The target is an OmpA-like domain-containing protein from Cytophagales.

Target sequence: MKSLLVAILIFACLPTNAQGVGEPSYIRSVFFRGGSSYVSSQDSKQLLAFLDSIPSVHNFMITVHSHTDDVGGSEYNEVLSEARSQSVIKILLENKDIKKESIEIKDFGLFNPTYDNSTNYGRRMNRRVDIIFWLTI

Starting minibinder sequence: EDEDDDEQSAEIGRMVLKMLAKAREMGFSDSEAKETVRMAMEMSGDNLDFPVFVRFAEAIKAQ

A model of the two together, with the target as the first chain:
């Protein structure tokens, strides 16, 4: 009886939306100038304020997805996307409730672009890092 | 502004490829070279400079 009751409570407490094709709870993007992995102090403060607005942020798995435009070739953009991820992760870790173990990096370089690199707007939108928060229990 | 960003990306891209080639000449593996350039970009921001990179890479290799 105790084993069955505990199993029911554990099952009832599991978020069912976390098991299948779940939607992220929060998404925040950070944008960059061409060739840059620098995050301004203003953008850093806004990111930190955004993190403070997330209830119980320690309960989230965080994926950091970095992108570049197609200018400068693939090897350069591989290095750049990693540098962008690391710049963002440094800011995330200033929040004491976020642990390094909760962060997974997805560096794409110029591959798998979300926006059309043939336009100025598309290249601007591809110069970014997306921070995605997935609730875990 | 967008044209300035494209020109900046191309210029930095050429410098980064030169740095990667130099690091490989110094005996860094491909992954070590990329990490070394990334660290130099992080430390230098937008002021990445080839001679400064070489000194940085030499210091790492001496460790």
């Amino acid at each position: 009886m105790k084993s069955l009751l505990v199993a029911i409570l554990i099952f009832a407490c599991l978020p069912t939306n976390a098991q299948g094709v779940g939607e992220p709870s929060y998404i925040r993007s950070v944008f960059f100038r061409g060739g840059s992995s620098y995050v301004s102090s203003q953008d850093s403060k806004q990111l930190l304020a955004f993190l403070d607005s997330i209830p119980s942020v320690h309960n989230f798995m965080i994926t950091v997805h970095s992108h570049t435009d197609d200018v400068g070739g693939s090897e350069y953009n591989e290095v750049l996307s990693e540098a962008r991820s690391q710049s963002v992760i440094k800011i995330l870790l200033e929040n004491k409730d976020i642990k390094k173990e909760s962060i997974e990096i997805k560096d794409f370089g110029l591959f798998n672009p979300t926006y059309d690199n043939s336009t100025n707007y598309g290249r601007r939108m591809n110069r970014r890092v997306d921070i995605i928060f997935w609730l875990t229990i | 502004e967008d044209e300035d960003d494209d020109e900046q990306s191309a210029e930095i891209g050429r410098m980064v490829l030169k740095m990667l080639a130099k690091a490989r000449e110094m005996g860094f593996s491909d992954s070590e070279a990329k990490e070394t350039v990334r660290m130099a970009m992080e430390m230098s921001g937008d002021n990445l400079d080839f001679p400064v990179f070489v000194r940085f890479a030499e210091a790492i290799k001496a460790q």

All structures and binding effects described here are computed predictions, not experimental measurements.

The first step changes Arg38 to Lys, in the binder's second helix, and is disfavored by the calculation. Lysine keeps the positive charge but replaces the broad guanidinium group with a small amine. Neither design can be placed reliably on the target, so no contact explains the difference. The starting design remains the running best.

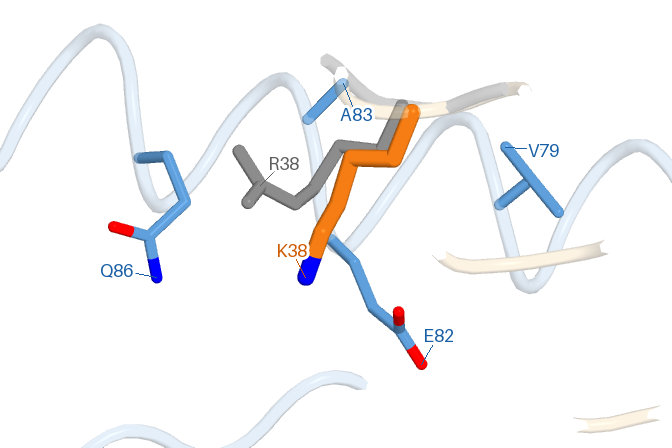
Arg38 to Lys, with the old side chain in gray, the new one in orange and target Val79, Glu82, Ala83 and Gln86 in blue. Each close-up shows one of several predicted models, with close polar atoms joined by dashes; the text follows the consensus of the predictions, so the two can differ.

Changing Arg38 to His also lowers computed binding. Histidine is shorter and mostly uncharged at neutral pH, but with the binder's placement still uncertain, neither property can be singled out. Arg38 stays.

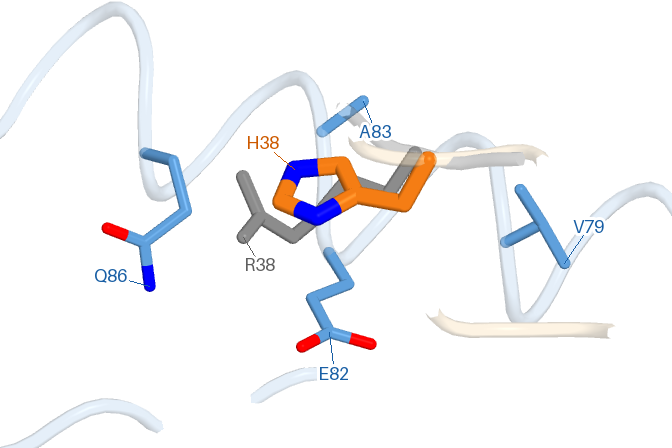
Arg38 to His, shown with target Val79, Glu82, Ala83 and Gln86.

One turn along the same helix, Glu42 to Arg is predicted to be harmful. The substitution reverses a charge, yet there is again no dependable structure in which to interpret it, and it is dropped.

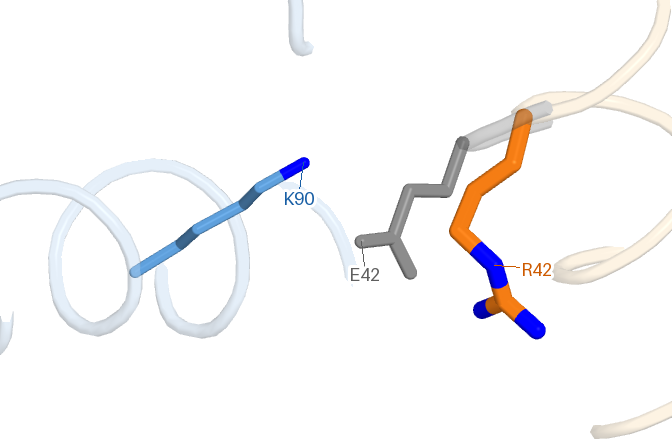
Glu42 to Arg, shown with target Lys90.

In the first helix, Gly13 to Ala makes the design more likely to bind, by the model. The binder now takes a defined position, with the new methyl group resting against target Gly72 and Tyr76. Alanine also suits a helix better than flexible glycine, so the gain may reflect both added packing and a steadier backbone. This variant becomes the running best.

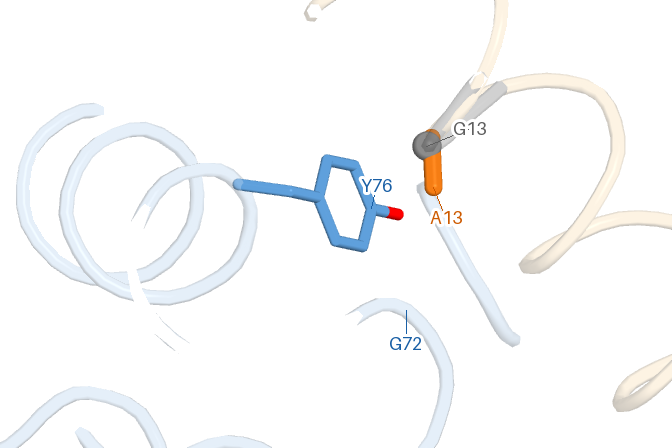
Gly13 to Ala, shown with target Gly72 and Tyr76.

The next step, Arg38 to Met, leaves computed binding about level. Arginine lies against target Glu82, Ala83 and Gln86 and forms a salt bridge with Glu82. Methionine covers the same residues without the charge, which suggests that the salt bridge is dispensable if the packing remains. The running best is unchanged.

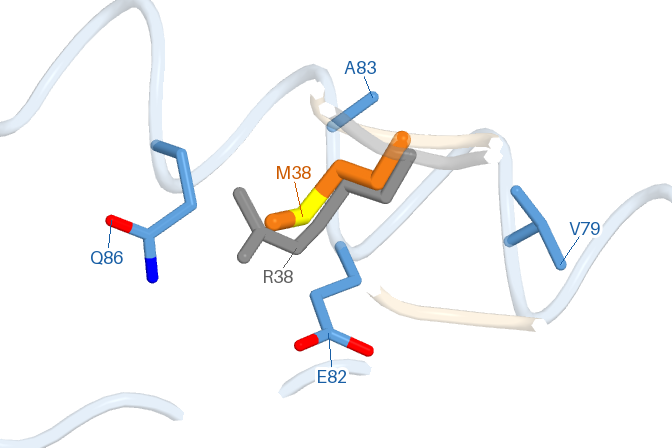
Arg38 to Met, shown with target Val79, Glu82, Ala83 and Gln86.

Ile12 to Asn, in the first helix, is strongly favored by the calculation. Isoleucine sits against target Gly35 and Tyr76, whereas asparagine keeps the tyrosine contact and hydrogen bonds to the Gly35 backbone. Elsewhere, binder Asp46 meets target Ser36, while binder Gln8 and Ser9 lose their contacts with target Gly34. A glycine-rich loop leaves its backbone accessible, which probably explains why a small amide suits it better than a branched hydrocarbon. Asn12 is carried forward.

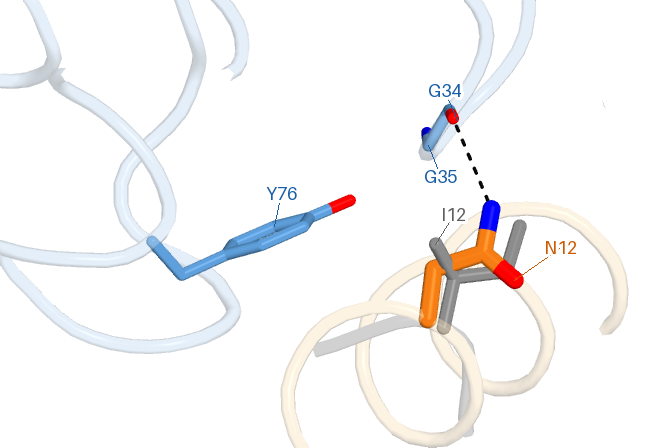
Ile12 to Asn, shown with target Gly34, Gly35 and Tyr76.

In the second helix, Ala40 to Phe is predicted to be harmless but brings no clear gain. Neither side chain makes lasting contact with the target. Binder Ser9 and Asn12 pick up packing against target Gly34 and Gly35, respectively, with no evident benefit, and the running best keeps Ala40.

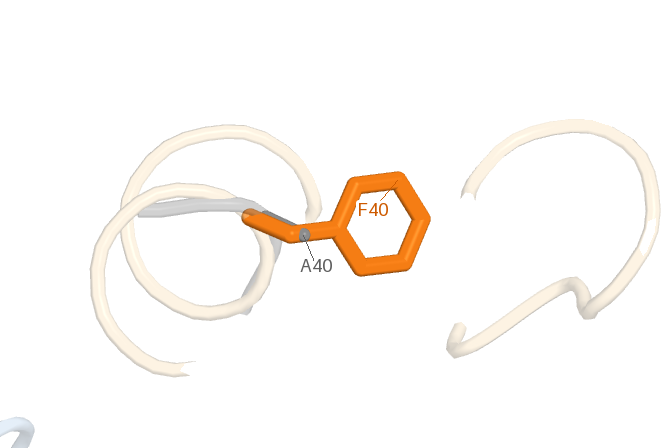
Ala40 to Phe, with no target residue near enough to be drawn.

When Glu42 is changed to Val, computed binding goes up. Glutamate only grazes target Lys90, while valine settles against Ala83 on the target helix. An unfavorable approach between binder Glu35 and target Glu82, both negative, also disappears. The nonpolar contact and the reduced repulsion may each contribute, and Val42 joins the running best.

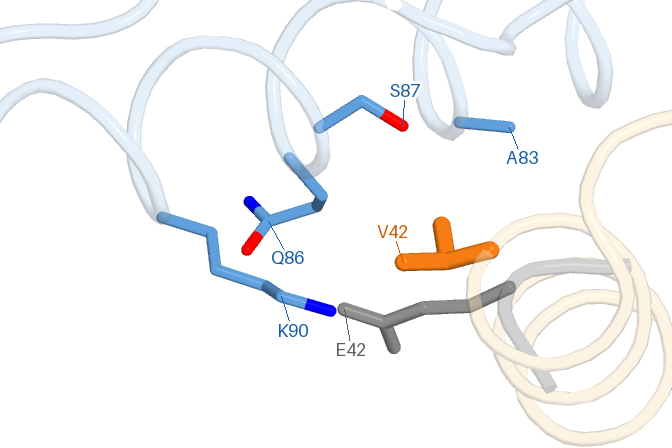
Glu42 to Val, shown with target Ala83, Gln86, Ser87 and Lys90.

Near the start of the first helix, Asp4 to Tyr is neither favored nor disfavored. Aspartate has no stable partner on the target, and the larger tyrosine merely brushes target Arg33. The ring seems to find little surface to cover, and the substitution is not kept.

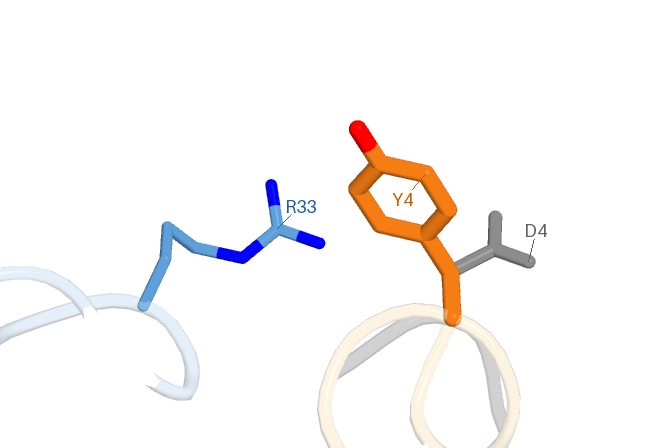
Asp4 to Tyr, shown with target Arg33.

At the binder's amino terminus, Glu1 to Asp is superior by the score. The side chain shortens by one methylene group and keeps its charge. Both versions make only glancing contact with target Arg33, so the contacts do not explain the gain. Asp1 is retained.

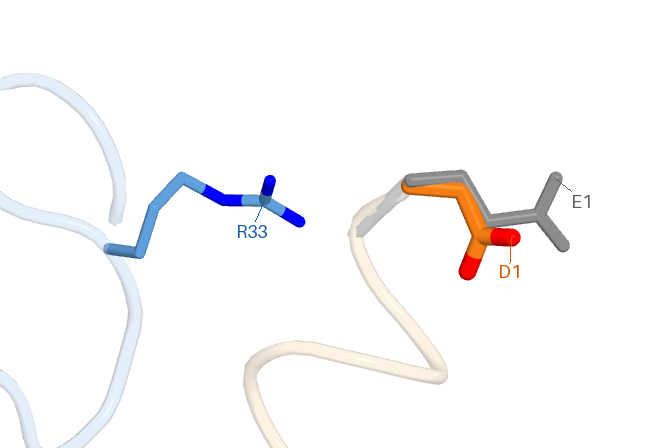
Glu1 to Asp, shown with target Arg33.

Changing Val42 to Met makes little difference to computed binding. Methionine preserves the contact with target Ala83 and extends to Gln86, but neighboring binder Met41 loses its own contact with Ala83. The two effects may offset each other. Val42 stays in the running best.

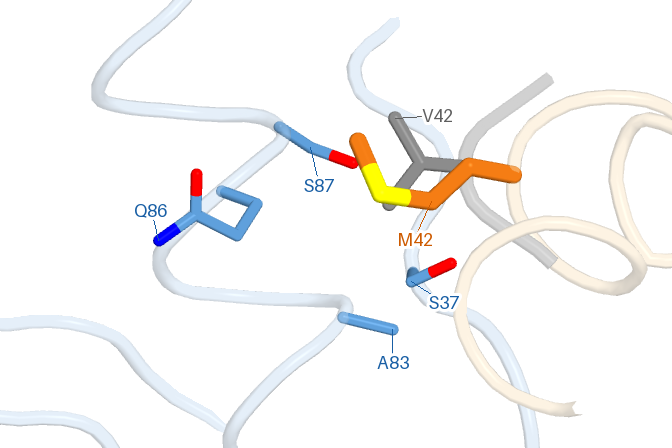
Val42 to Met, shown with target Ser37, Ala83, Gln86 and Ser87.

The next step combines Arg38 to Met with Ala40 to Phe, and the pair is predicted to be helpful. Met38 gives up the salt bridge but still lies along target Glu82, Ala83 and Gln86. Phe40, like alanine, has no persistent target contact, while binder Leu20 gains one with target Val79.

Each substitution is roughly neutral when tried alone on an earlier running best. They may cooperate to adjust how the helices sit, or the intervening changes may alter their effect, so neither can take the credit. Both are carried forward.

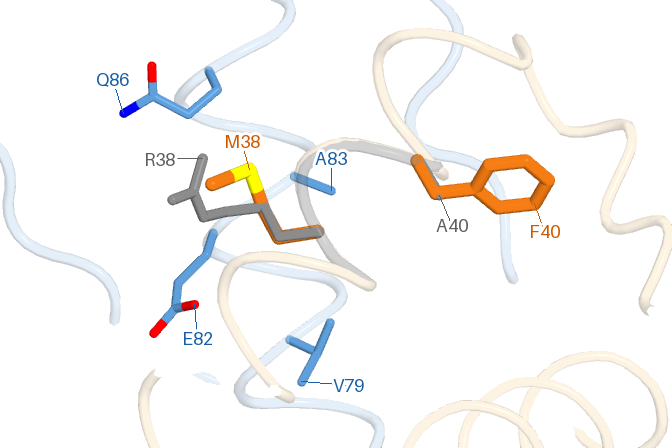
Arg38 to Met and Ala40 to Phe, shown with target Val79, Glu82, Ala83 and Gln86.

In the loop after the second helix, Asp46 to Tyr sends computed binding sharply down. Aspartate nestles against target Ser36 and hydrogen bonds both to that residue and to the backbone of Ser37. Tyrosine loses these interactions and only skims target Tyr38. New packing between binder Asn12 and target Gly35 does not compensate. The compact carboxylate appears to fit the loop's hydrogen bond donors as a bulky ring cannot, and Asp46 is kept.

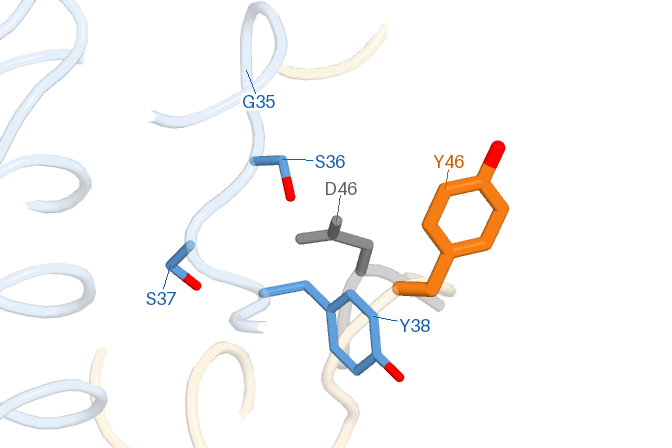
Asp46 to Tyr, shown with target Gly35, Ser36, Ser37 and Tyr38.

Val42 to Ser is strongly disfavored by the calculation. Valine's packing against target Ala83 gives way to faint contacts with Ser37, Ala83 and Ser87. Since valine and methionine perform alike and the polar or charged alternatives fare worse, this position seems to need nonpolar bulk. The running best retains valine.

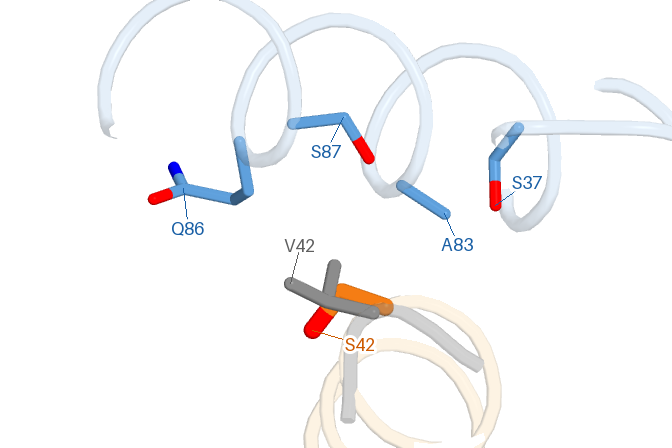
Val42 to Ser, shown with target Ser37, Ala83, Gln86 and Ser87.

Pairing Asn12 to Gly in the first helix with Gly45 to Trp in the loop makes the design less likely to bind, by the model. Gly12 loses the hydrogen bond to target Gly35 and scarcely reaches Tyr76. Gly45 hardly touches target Tyr38, whereas tryptophan rests against Tyr38, Val39 and Ser87. Binder Asp46 also gains a hydrogen bond to the Tyr38 backbone, while binder Leu20 parts from target Val79. The losses at position 12 plausibly outweigh the added packing, but the two effects are not isolated. Neither substitution is kept.

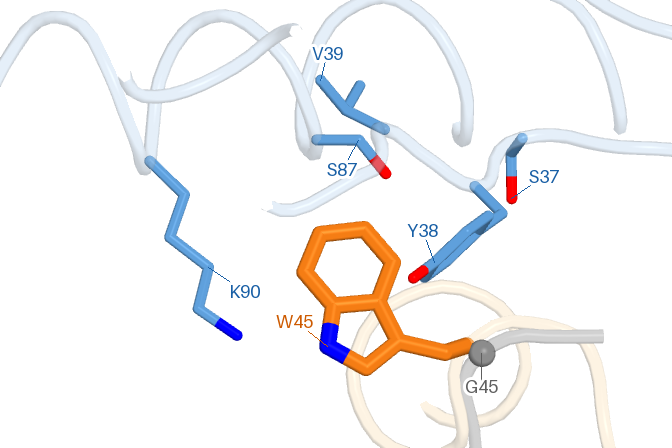
Gly45 to Trp, shown with target Ser37, Tyr38, Val39, Ser87 and Lys90.

In the first helix, Ser9 to Asp is inferior by the score. Serine hydrogen bonds to the backbone of target Gly35 and touches Val71. Aspartate keeps both interactions and adds packing against Gly34 and hydrogen bonding to Tyr76, while binder Asn12 gains packing against Gly35. However, the new carboxylate lies close to target Asp69. Repulsion, perhaps with the cost of stripping water from a charged group, may outweigh the extra contacts. Ser9 stays.

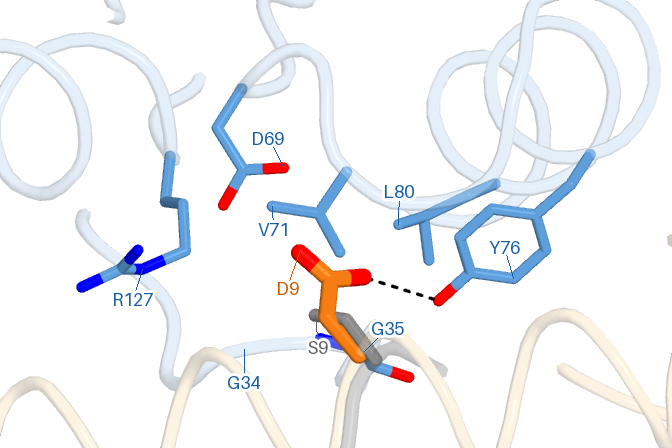
Ser9 to Asp, shown with target Gly34, Gly35, Asp69, Val71, Tyr76, Leu80 and Arg127.

Together, Asn12 to Asp and Gly45 to Asp are predicted to be very harmful. Asp12 still meets target Tyr76 but loses the hydrogen bond to Gly35. Asp45 makes firmer contact with target Tyr38 than glycine does, and binder Asp46 adds contacts with target Ser37 and the Tyr38 backbone. Unlike asparagine, a charged aspartate side chain cannot donate a hydrogen bond, which could explain the decline, although Asp45 may share responsibility. The pair is discarded.

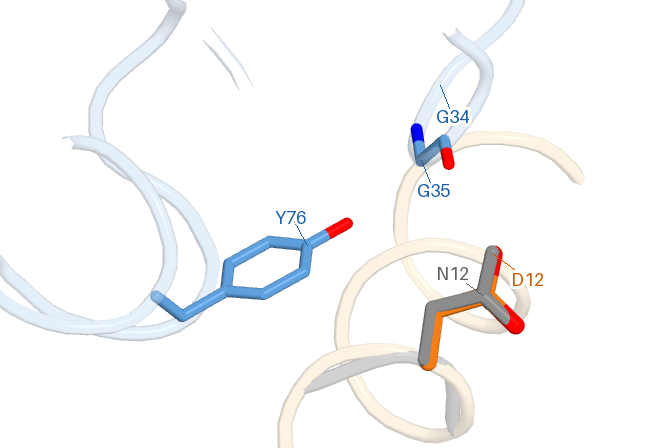
Asn12 to Asp, with the old binder laid onto the new pose, shown with target Gly34, Gly35 and Tyr76.

Changing Asn12 to Tyr makes the design far less likely to bind, by the model. The ring lies against target Gly35 and Tyr76, and binder Gln8 and Ser9 regain contacts with target Gly34, but the hydrogen bond from position 12 to Gly35 is gone. This resembles the arrangement with isoleucine and supports the inference that packing here cannot replace the amide's hydrogen bond. Asn12 remains.

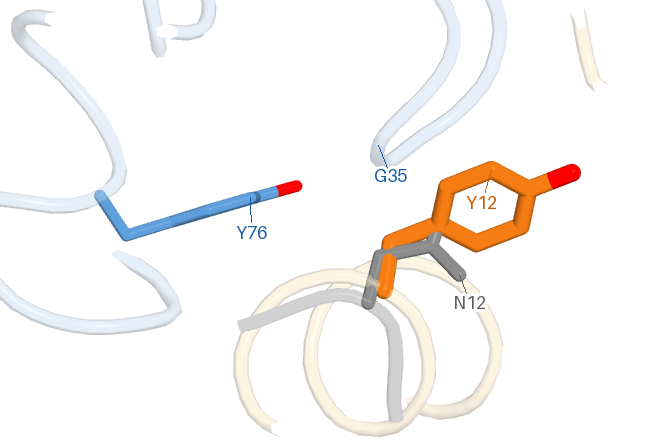
Asn12 to Tyr, shown with target Gly35 and Tyr76.

The overall best design carries Glu1 to Asp, Ile12 to Asn, Gly13 to Ala, Arg38 to Met, Ala40 to Phe and Glu42 to Val. The calculation strongly favors it over the start, and its interface is predicted with confidence.

Final sequence: DDEDDDEQSAENARMVLKMLAKAREMGFSDSEAKETVMMFMVMSGDNLDFPVFVRFAEAIKAQ

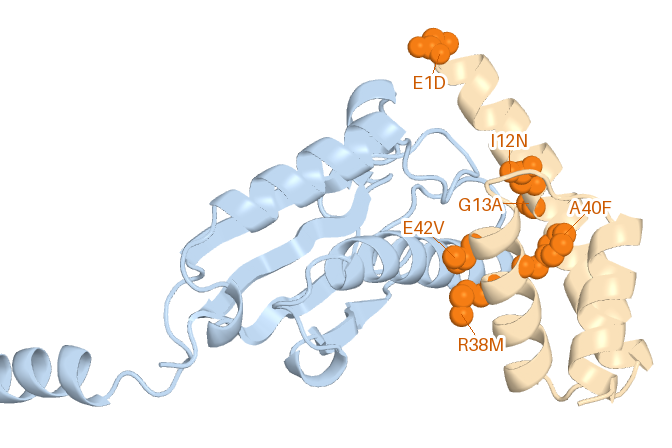
The whole final complex, with the target in pale blue, the binder in pale orange and side chains that differ from the start as orange spheres.

Against this target, the predictions favor compact polar side chains facing its loop from Gly35 to Ser37. Binder Asn12 and Asp46 have the clearest support, and neutral Ser9 is preferred to aspartate near target Asp69. Along the target helix, they favor nonpolar packing, with binder Ala13 against Tyr76 and valine or methionine at position 42 against Ala83. Met38 and Phe40 are favored as a pair, and Asp1 for reasons the contacts leave open.

Other binder positions support the modelled interface but are untested by substitution. Val16, Leu20, Val37 and Met41 cover the target patch formed by Tyr76, Val79, Leu80 and Ala83. Around it, binder Asp2, Asp5 and Asp6 pair with target arginines, while binder Arg24 and Lys34 pair with target Glu75 and Glu78, respectively.

The predictions argue against replacing the hydrogen bonding side chains at binder positions 12 and 46 with aromatic bulk, leaving glycine at 13, making 42 polar, or placing a negative charge beside target Asp69.